# Mutating an antibody Fv against an ArsR family regulator

The target is an ArsR family transcriptional regulator from Pseudomonadota, or possibly one domain of it.

Target sequence: MSETIRHIVRRAILELLADIGGRHNDAELKLLLQPMGHRVSGREIRADLQQLCDERLVALEAVGGYLIAEITEDGRDCAEGNLVAPGVYRHRVMR

The binder is an antibody Fv, starting from: VH: EVQLEQSGAELMKPGASVKISCKATGYTYTYLRIEWIKQRPGHSLEWIGEIEINYLTKYYNEKVKGKVTFTADASSNTAYMQLSSLTSEDSAVYYCARLPGSDNYWGQGTTLTVSS VL: DIELTQSPATLSVTPGDSVSLSCRASQSIGEFLHWYQQKSHESPRLLIKYADTLESGIPSRFSGSGSGTDFTLSINSVETEDFGVYFCQQGIKPSTTFGGGTKLDIK

Here is the predicted structure of the unmutated complex.
């Protein structure tokens, strides 16, 4: 998967988590991304969550082989286009 | 390409304060976190804390309470770490870094020697 | 804080030997374990990220494995340039921690 596509998927993860709220594991997020047009492998979504966590855009917990994710305030700002972060596709800043 | 360039070595007396700089080049983001790491001779690496240069969000290791102050100059993409009330235990190499994720960049290190 | 325990503290080997270095986390960190090499008076050099992903430019004789709490860095056929100190680092929590290091001596 190209770097640009990975950046777009990471934006989609943030947008999804901002919309649904709460804590969600990687397997659940993988399934929820499919209707949004993003088919990612289990390994790919874990890598994307790891990078988002490294930038403090999501908080992660490792439980029973799952990564449980919850969006942070910075992650929500990034999803809304108010913050431009490494590894996440840049939103259009004007409406 | 991202680069982190730190200020030069410092020789200081006990009780003094010092300010170490870390300039980031090659970044175009409005969100830039810089982490600070201490390494005393013969010891492992110790995380001091982090600062986000543009929003000025700061986190400190509890072990450095009252010792360390982070500041930044967003216009020059420069983070600063100030150490106060220096003792011989502050003698170390100090690194600024972007730790693993899509990034992995370390400054060259700033050696601080506190000697009477 | 998440503690990382590295073993052995020192490992002496002859060039050509294959070695494994251990890092154990005090709680599960998933794959959020990174390995560094540090030579005297140098910044740490990233070797492996996310337990098993080789960093660009690192020789393929280095490999990593593990998840959860037990992790291993392997060096297949050690070369003389491989001596130095090896550190593990966890990245799942904002208060990042490092292991105490394993010194690899060539002899």
């Amino acid at each position: 998967m190209s770097e640009t596509i990975r950046h777009i998927v990471r934006r989609a993860i943030l947008e999804l988590l901002a919309d649904i709220g709460g804590r969600h594991n990687d397997a659940e997020l993988k399934l929820l991304l499919q209707p949004m047009g993003h088919r990612v492998s289990g390994r790919e979504i874990r890598a994307d969550l790891q990078q988002l966590c490294d930038e403090r855009l999501v908080a992660l917990e490792a439980v029973g082989g799952y990564l449980i994710a919850e969006i942070t305030e910075d992650g929500r700002d990034c999803a809304e286009g108010n913050l431009v972060a490494p590894g996440v596709y840049r939103h259009r800043v004007m409406r | 390409e991202v680069q982190l360039e730190q200020s030069g070595a410092e020789l200081m007396k006990p009780g003094a304060s010092v300010k170490i700089s870390c300039k980031a080049t090659g970044y175009t983001y409005t969100y830039l976190r810089i982490e600070w790491i201490k390494q005393r001779p013969g010891h492992s690496l110790e995380w001091i804390g982090e600062i986000e240069i543009n929003y000025l969000t700061k986190y400190y290791n509890e072990k450095v309470k009252g010792k360390v102050t982070f500041t930044a100059d967003a216009s020059s993409n420069t983070a600063y770490m100030q150490l106060s009330s220096l003792t011989s235990e502050d003698s170390a190499v100090y690194y600024c870094a972007r730790l693993p994720g899509s990034d992995n960049y370390w400054g060259q290190g700033t050696t601080l020697t506190v000697s009477s | 804080d998440i503690e990382l325990t590295q073993s052995p503290a020192t490992l002496s080997v002859t060039p050509g030997d294959s070695v494994s270095l251990s890092c154990r986390a005090s709680q599960s960190i998933g794959e959020f374990l990174h390995w560094y090499q540090q030579k005297s008076h140098e910044s740490p050099r990233l070797l492996i990220k996310y337990a098993d992903t080789l960093e660009s430019g690192i020789p393929s004789r280095f490999s990593g494995s593990g998840s959860g709490t037990d992790f291993t860095l392997s060096i297949n056929s050690v070369e003389t340039e491989d001596f130095g100190v090896y550190f593990c680092q966890q990245g799942i929590k904002p208060s990042t921690t490092f292991g105490g290091g394993t010194k690899l001596d060539i002899k």

The site on the target includes helical residues such as Arg46, Gln50, Cys53, Asp54, Glu55 and Asp74, the strand residues Leu60, Ala62 and Leu67, and loops carrying Arg56, Leu57 and Asn82 to Pro86.

Binder residues are marked VH or VL, and unmarked residues belong to the target. Numbering is sequential along each chain rather than by an antibody scheme. All structures and outcomes here come from computer prediction, not laboratory measurement. Each variant is made from, and compared with, the best design so far, called the parent.

## Variant 1: VH Glu52→Lys

VH Glu52, in CDR-H2, has no stable contact with the target. What does reversing its charge do?

Result: The variant is predicted to bind better and becomes the parent. The lysine lies against Asp74 and forms a salt bridge with it, while VH Thr30 loses its hydrogen bonding to Val84. The gain may come as much from removing a negative charge near Asp74 as from the new bridge.

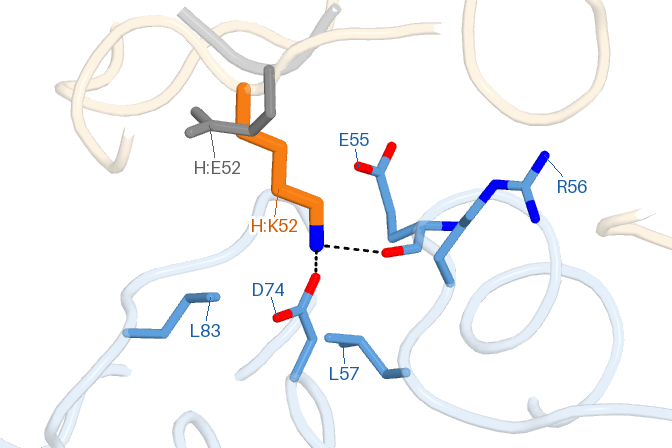
VH Glu52→Lys near Glu55, Arg56 and Asp74, with the old side chain gray, the new one orange and target residues blue. The close-ups each come from a single predicted structure, whose polar contacts are dashed; the discussion ignores those that don't recur across predictions.

## Variant 2: VL Ser28→Arg

VL Ser28, in CDR-L1, rests against Ala62. How does a long, charged arginine fare here?

Result: It ranks far lower, and serine stays. The arginine only grazes Ala62, and nearby VL Glu31 loses its hydrogen bond to Gln50. A bulky cation probably suits this small nonpolar surface poorly and disturbs the loop.

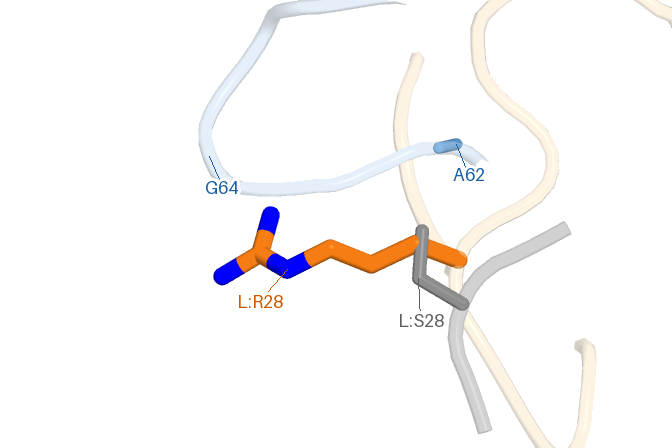
VL Ser28→Arg with target Ala62 and Gly64.

## Variant 3: VL Gly30→Ala

VL Gly30, also in CDR-L1, makes only faint contact with Ala62. What comes of adding a methyl group?

Result: The mutation is predicted to improve binding and is carried forward. Alanine lightly touches Arg46, Ala62 and Leu67, and VL Phe32 trades packing against Cys53 for Leu67. The methyl may fill a small gap, or steady a loop that glycine leaves flexible.

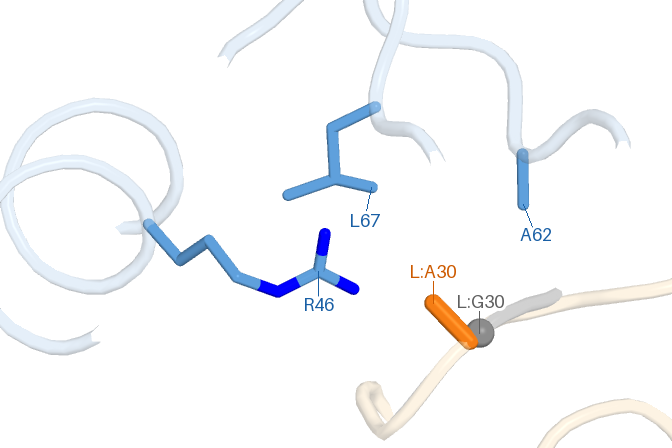
VL Gly30→Ala with target Arg46, Ala62 and Leu67.

## Variant 4: VL Ala30→Pro

The new VL Ala30 sits just within reach of Arg46, Ala62 and Leu67. What happens with proline in its place?

Result: The variant is predicted to bind much more weakly, so alanine remains. Proline keeps only a light touch on Arg46, and VL Ile92 comes away from Leu60. Proline restricts the backbone and lacks an amide hydrogen, which may force an unsuitable shape on CDR-L1.

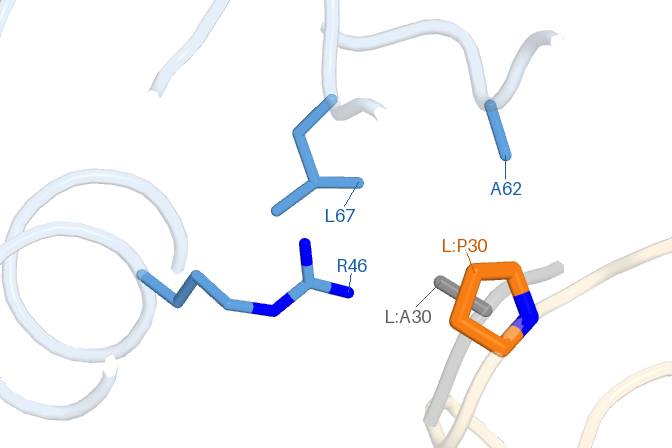
VL Ala30→Pro with target Arg46, Ala62 and Leu67.

## Variant 5: VL Tyr50→Trp

VL Tyr50, in CDR-L2, lies against Gln50 and hydrogen-bonds to Asp54. How does a larger aromatic ring compare?

Result: Tryptophan ranks lower and is not kept. It hardly meets Gln50 and makes no bond to Asp54. Tyrosine seems to have the geometry to place its ring and its hydroxyl on this helix at once.

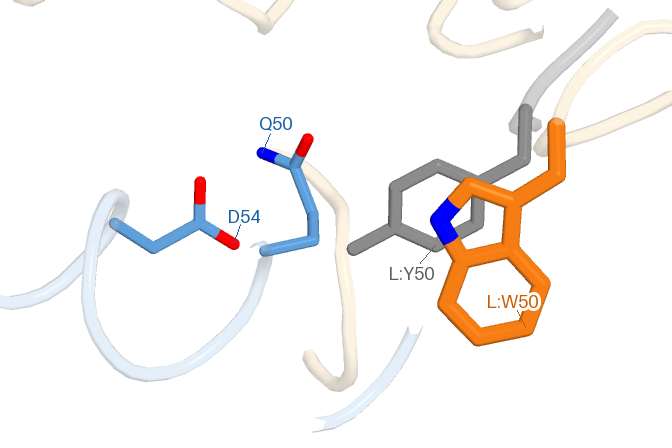
VL Tyr50→Trp with target Gln50 and Asp54.

## Variant 6: VL Ile92→Arg

VL Ile92, in CDR-L3, packs against Leu60. What follows when it becomes arginine?

Result: The mutation is predicted to impair binding greatly, and the parent stands. Arginine finds no lasting contact with the target. The likely cost is the exchange of a hydrophobic contact for a charge with no partner.

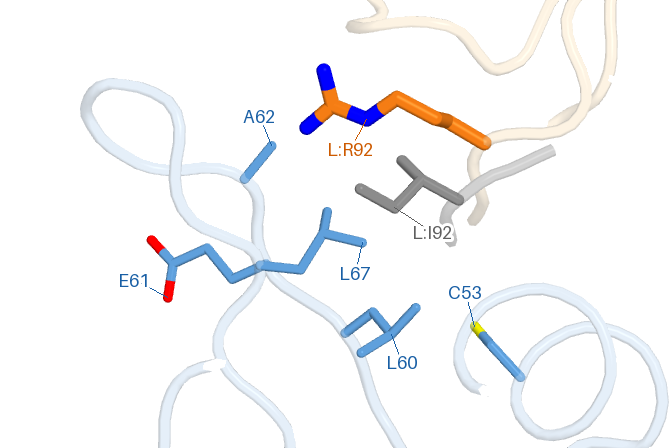
VL Ile92→Arg with target Cys53, Leu60, Ala62 and Leu67.

## Variant 7: VH Tyr31→His and VL Thr96→Leu

VH Tyr31, in CDR-H1, rests on Ala85 and Pro86, while VL Thr96, in CDR-L3, has no consistent target contact. What do histidine and leucine do together?

Result: The pair ranks higher, and both mutations enter the parent. The histidine packs against Val84, and the leucine brushes Arg56. VH Lys52 also settles against Arg56, and VL Phe32 regains Cys53. A smaller ring may fit the Val84 loop more easily, but neither mutation can be credited alone.

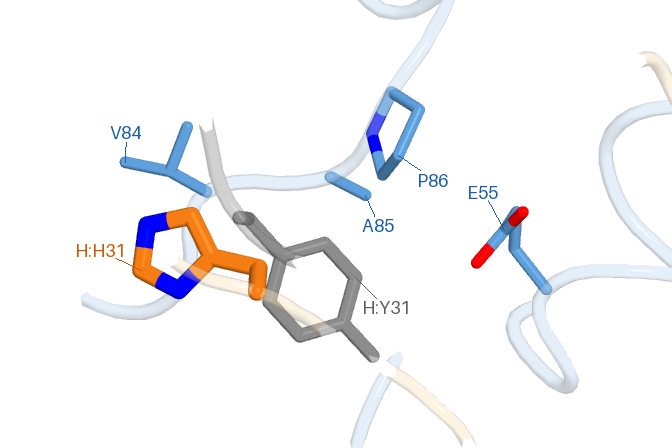
VH Tyr31→His with target Glu55, Val84, Ala85 and Pro86.

## Variant 8: VH Arg33→Ile

VH Arg33, in CDR-H1, hydrogen-bonds to the Asp54 backbone and lies against Arg56, a like charge. What is the effect of an uncharged isoleucine?

Result: The variant ranks about the same, and the parent keeps arginine. Isoleucine packs against Glu55 instead, and VL Pro94 loses its packing against Arg56. Relief from charge repulsion may roughly offset the lost contacts.

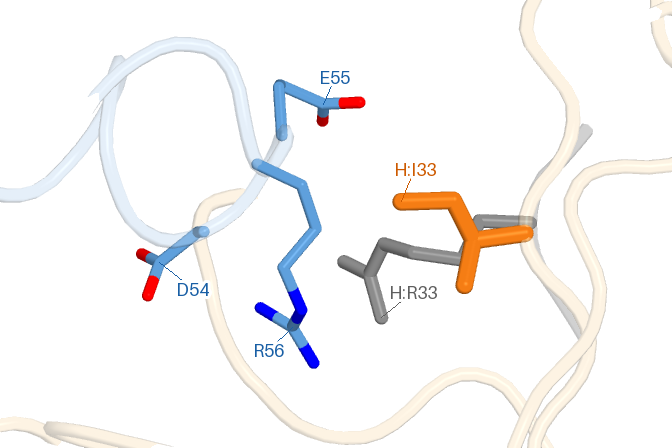
VH Arg33→Ile with target Asp54, Glu55 and Arg56.

## Variant 9: VL Gly91→Leu

VL Gly91, in CDR-L3, only skims Cys53. How does the interface respond to leucine?

Result: This variant is predicted to bind worse and is set aside. Leucine packs against Gln50 and bonds to it through its own backbone, but VL Glu31 loses its bond to Gln50 and VL Phe32 leaves Cys53. The added bulk probably displaces neighbours whose contacts are worth more.

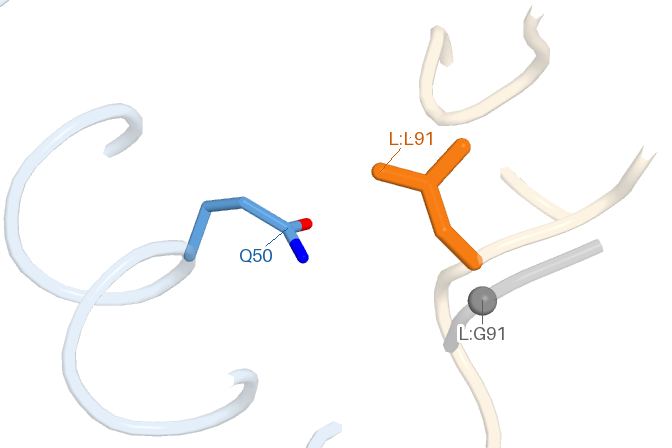
VL Gly91→Leu with target Gln50.

## Variant 10: VL Ile29→Leu and VL Tyr50→Gln

VL Ile29, in CDR-L1, grazes Ala62, and VL Tyr50 lies against target Gln50. What happens with leucine at the first position and glutamine at the second?

Result: The combination ranks lower, so neither mutation is kept. Leucine touches Ala62 just as lightly. The new glutamine packs against target Gln50 and hydrogen-bonds to it, while VL Glu31 loses its own bond there. Competition for that partner or loss of the aromatic ring could be responsible, though the leucine may also contribute.

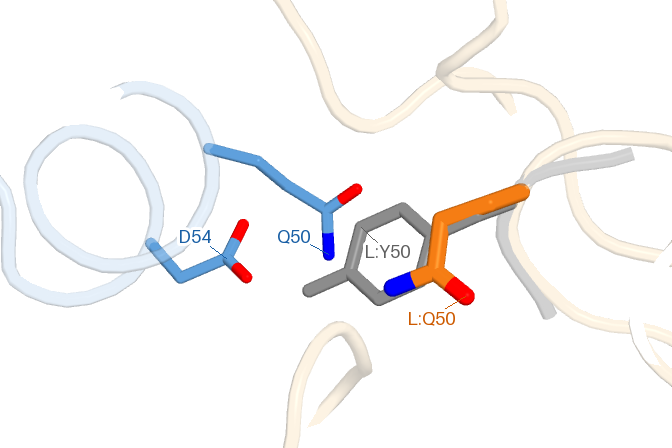
VL Tyr50→Gln with target Gln50 and Asp54.

## Variant 11: VL Ala30→Pro

VL Ala30 still lightly touches Arg46, Ala62 and Leu67, but the parent now carries VH His31 and VL Leu96. How does proline fare in this setting?

Result: It is predicted to impair binding, and alanine again stays. This time proline packs against Ala62 and Leu67, so the contacts do not explain the drop. A backbone constraint would fit both proline variants.

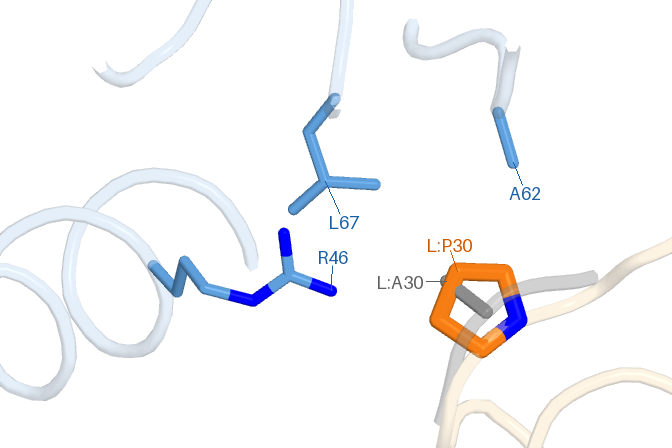
VL Ala30→Pro beside target Arg46, Ala62 and Leu67.

## Variant 12: VH Lys52→Asn

VH Lys52 now forms a salt bridge with Asp74, bonds to the Glu55 backbone and rests against Arg56. What does a shorter, neutral asparagine do?

Result: Predicted binding is essentially unchanged, and lysine is retained. Asparagine makes no stable target contact, although VH Thr57 now meets Asp74 and VL Ile92 meets Ala62. This suggests that the gain in variant 1 owes more to removing glutamate than to adding the salt bridge.

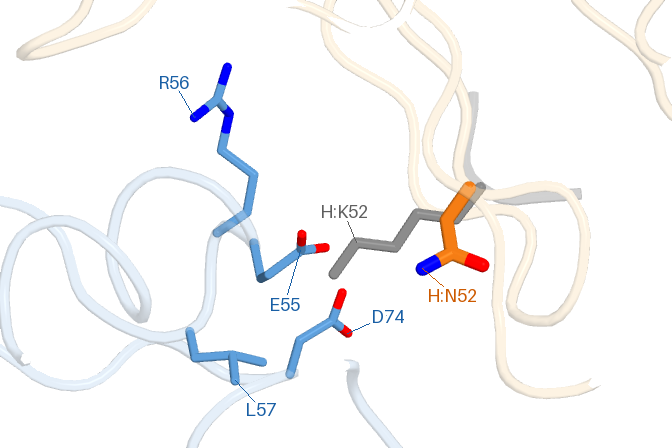
VH Lys52→Asn with target Glu55, Arg56 and Asp74.

## Variant 13: VH His31→Asn, VH Pro100→Ser and VL Gly91→Ser

VH His31 packs against Val84, VH Pro100 in CDR-H3 brushes Asp54, and VL Gly91 skims Cys53. What comes of small polar residues at all three positions?

Result: The variant is predicted to bind more tightly and becomes the parent. Asparagine keeps the Val84 packing and adds a hydrogen bond to its backbone. VH Ser100 lightly touches Gln51, Asp54 and Glu55, and VL Ser91 grazes Cys53 and Asp54. VH Ser102 gains a bond to Gln51, while some packing against Arg56 and Leu60 is lost. The new hydrogen bonds may outweigh that loss, but each mutation's share is unknown.

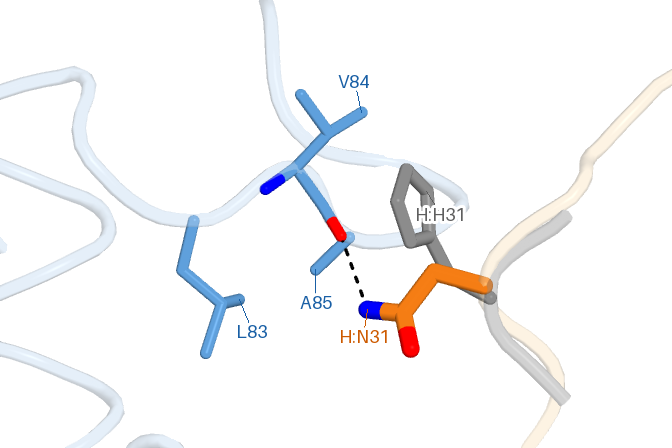
VH His31→Asn with target Leu83, Val84 and Ala85.

## Variant 14: VL Phe32→Asn and VL Pro94→Met

VL Phe32, in CDR-L1, packs among Gln50, Cys53, Leu60 and Leu67, and VL Pro94, in CDR-L3, rests on Arg56. How do asparagine and methionine compare?

Result: Together they rank lower, leaving the parent unchanged. Methionine still meets Arg56. Asparagine packs against Gln50 and makes a backbone hydrogen bond to it, but gives up Cys53, Leu60 and Leu67. Uncovering that hydrophobic patch is a plausible cause, though the mutations are not tested separately.

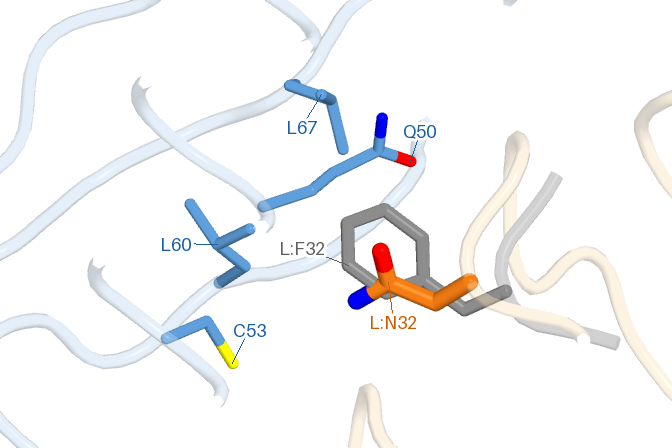
VL Phe32→Asn with target Gln50, Cys53, Leu60 and Leu67.

## Variant 15: VL Glu31→Ile and VL Tyr50→Phe

VL Glu31, in CDR-L1, forms a salt bridge with Arg46 and a hydrogen bond with Gln50. VL Tyr50 lies against Gln50 and bonds to Asp54. What happens when both become nonpolar?

Result: The variant is predicted to bind far worse and is dropped. Isoleucine scarcely reaches Gln50, and phenylalanine keeps the ring packing without the bond to Asp54. The loss of polar contacts along this helix probably explains the fall.

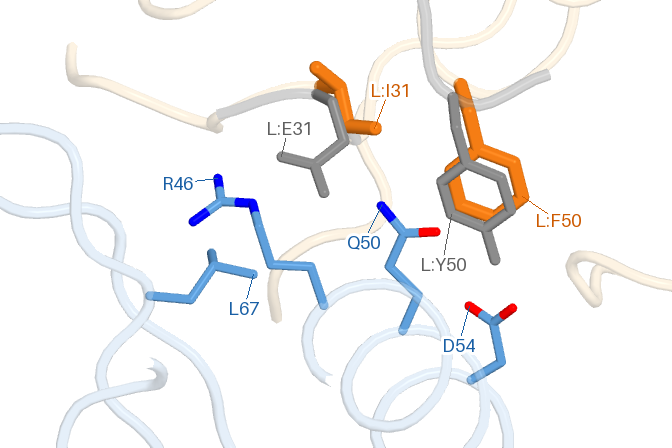
VL Glu31→Ile and VL Tyr50→Phe with target Arg46, Gln50, Asp54 and Leu67.

## Variant 16: VL Glu31→Val

Here only VL Glu31, the partner of Arg46 and Gln50, changes. What does valine do with VL Tyr50 left in place?

Result: It ranks far lower, and glutamate stays. Valine only brushes Gln50, with neither the salt bridge nor the hydrogen bond, and VH Ser102 loses its bond to Gln51. This single mutation points to the carboxylate as an anchor, whose loss could also account for much of variant 15.

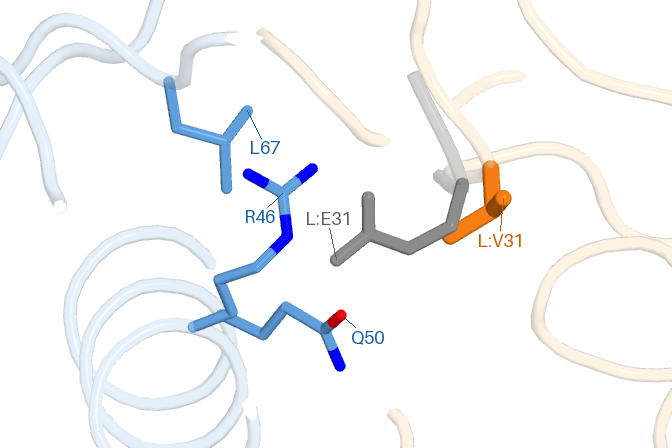
VL Glu31→Val with target Arg46, Gln50 and Leu67.

## The final design

The best design is variant 13: VH: EVQLEQSGAELMKPGASVKISCKATGYTYTNLRIEWIKQRPGHSLEWIGEIKINYLTKYYNEKVKGKVTFTADASSNTAYMQLSSLTSEDSAVYYCARLSGSDNYWGQGTTLTVSS VL: DIELTQSPATLSVTPGDSVSLSCRASQSIAEFLHWYQQKSHESPRLLIKYADTLESGIPSRFSGSGSGTDFTLSINSVETEDFGVYFCQQSIKPSLTFGGGTKLDIK

Relative to the start, it carries VH Tyr31→Asn, VH Glu52→Lys, VH Pro100→Ser, VL Gly30→Ala, VL Gly91→Ser and VL Thr96→Leu. It ranks far higher than the starting design, and its interface is predicted with confidence.

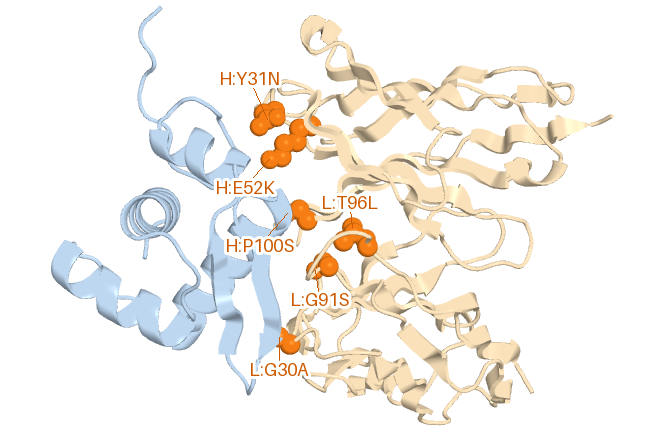
The final complex, with the target pale blue, the binder pale orange and side chains that differ from the start as orange spheres.

## What this target wants from a binder

The predictions favor polar partners along the helix from Arg46 to Asp54. The clearest is VL Glu31, which pairs with Arg46 and Gln50, followed by VL Tyr50, with its ring on Gln50 and its hydrogen bond to Asp54. Over the patch of Cys53, Leu60, Ala62 and Leu67, they favor small residues at VL 28 and VL 30, isoleucine over arginine at VL 92 and, on evidence from a paired mutation, an aromatic ring at VL 32.

In the final model, VH Glu35 and VH Glu50 pair with Arg56, and VH Arg98 with Glu55, though no variant tests these bridges. Near Asp74, a positive or neutral polar residue at VH 52 is favored over glutamate, while VH 33 accepts arginine or isoleucine. VH Asn31 against Val84, VH Ser100, VL Ser91 and VL Leu96 have support only as parts of combinations.

The predictions disfavor arginine at VL 28 or VL 92, proline at VL 30, nonpolar residues at VL 31, tryptophan at VL 50 and leucine at VL 91. They also suggest caution over any new contact with Gln50 that costs VL Glu31 its own.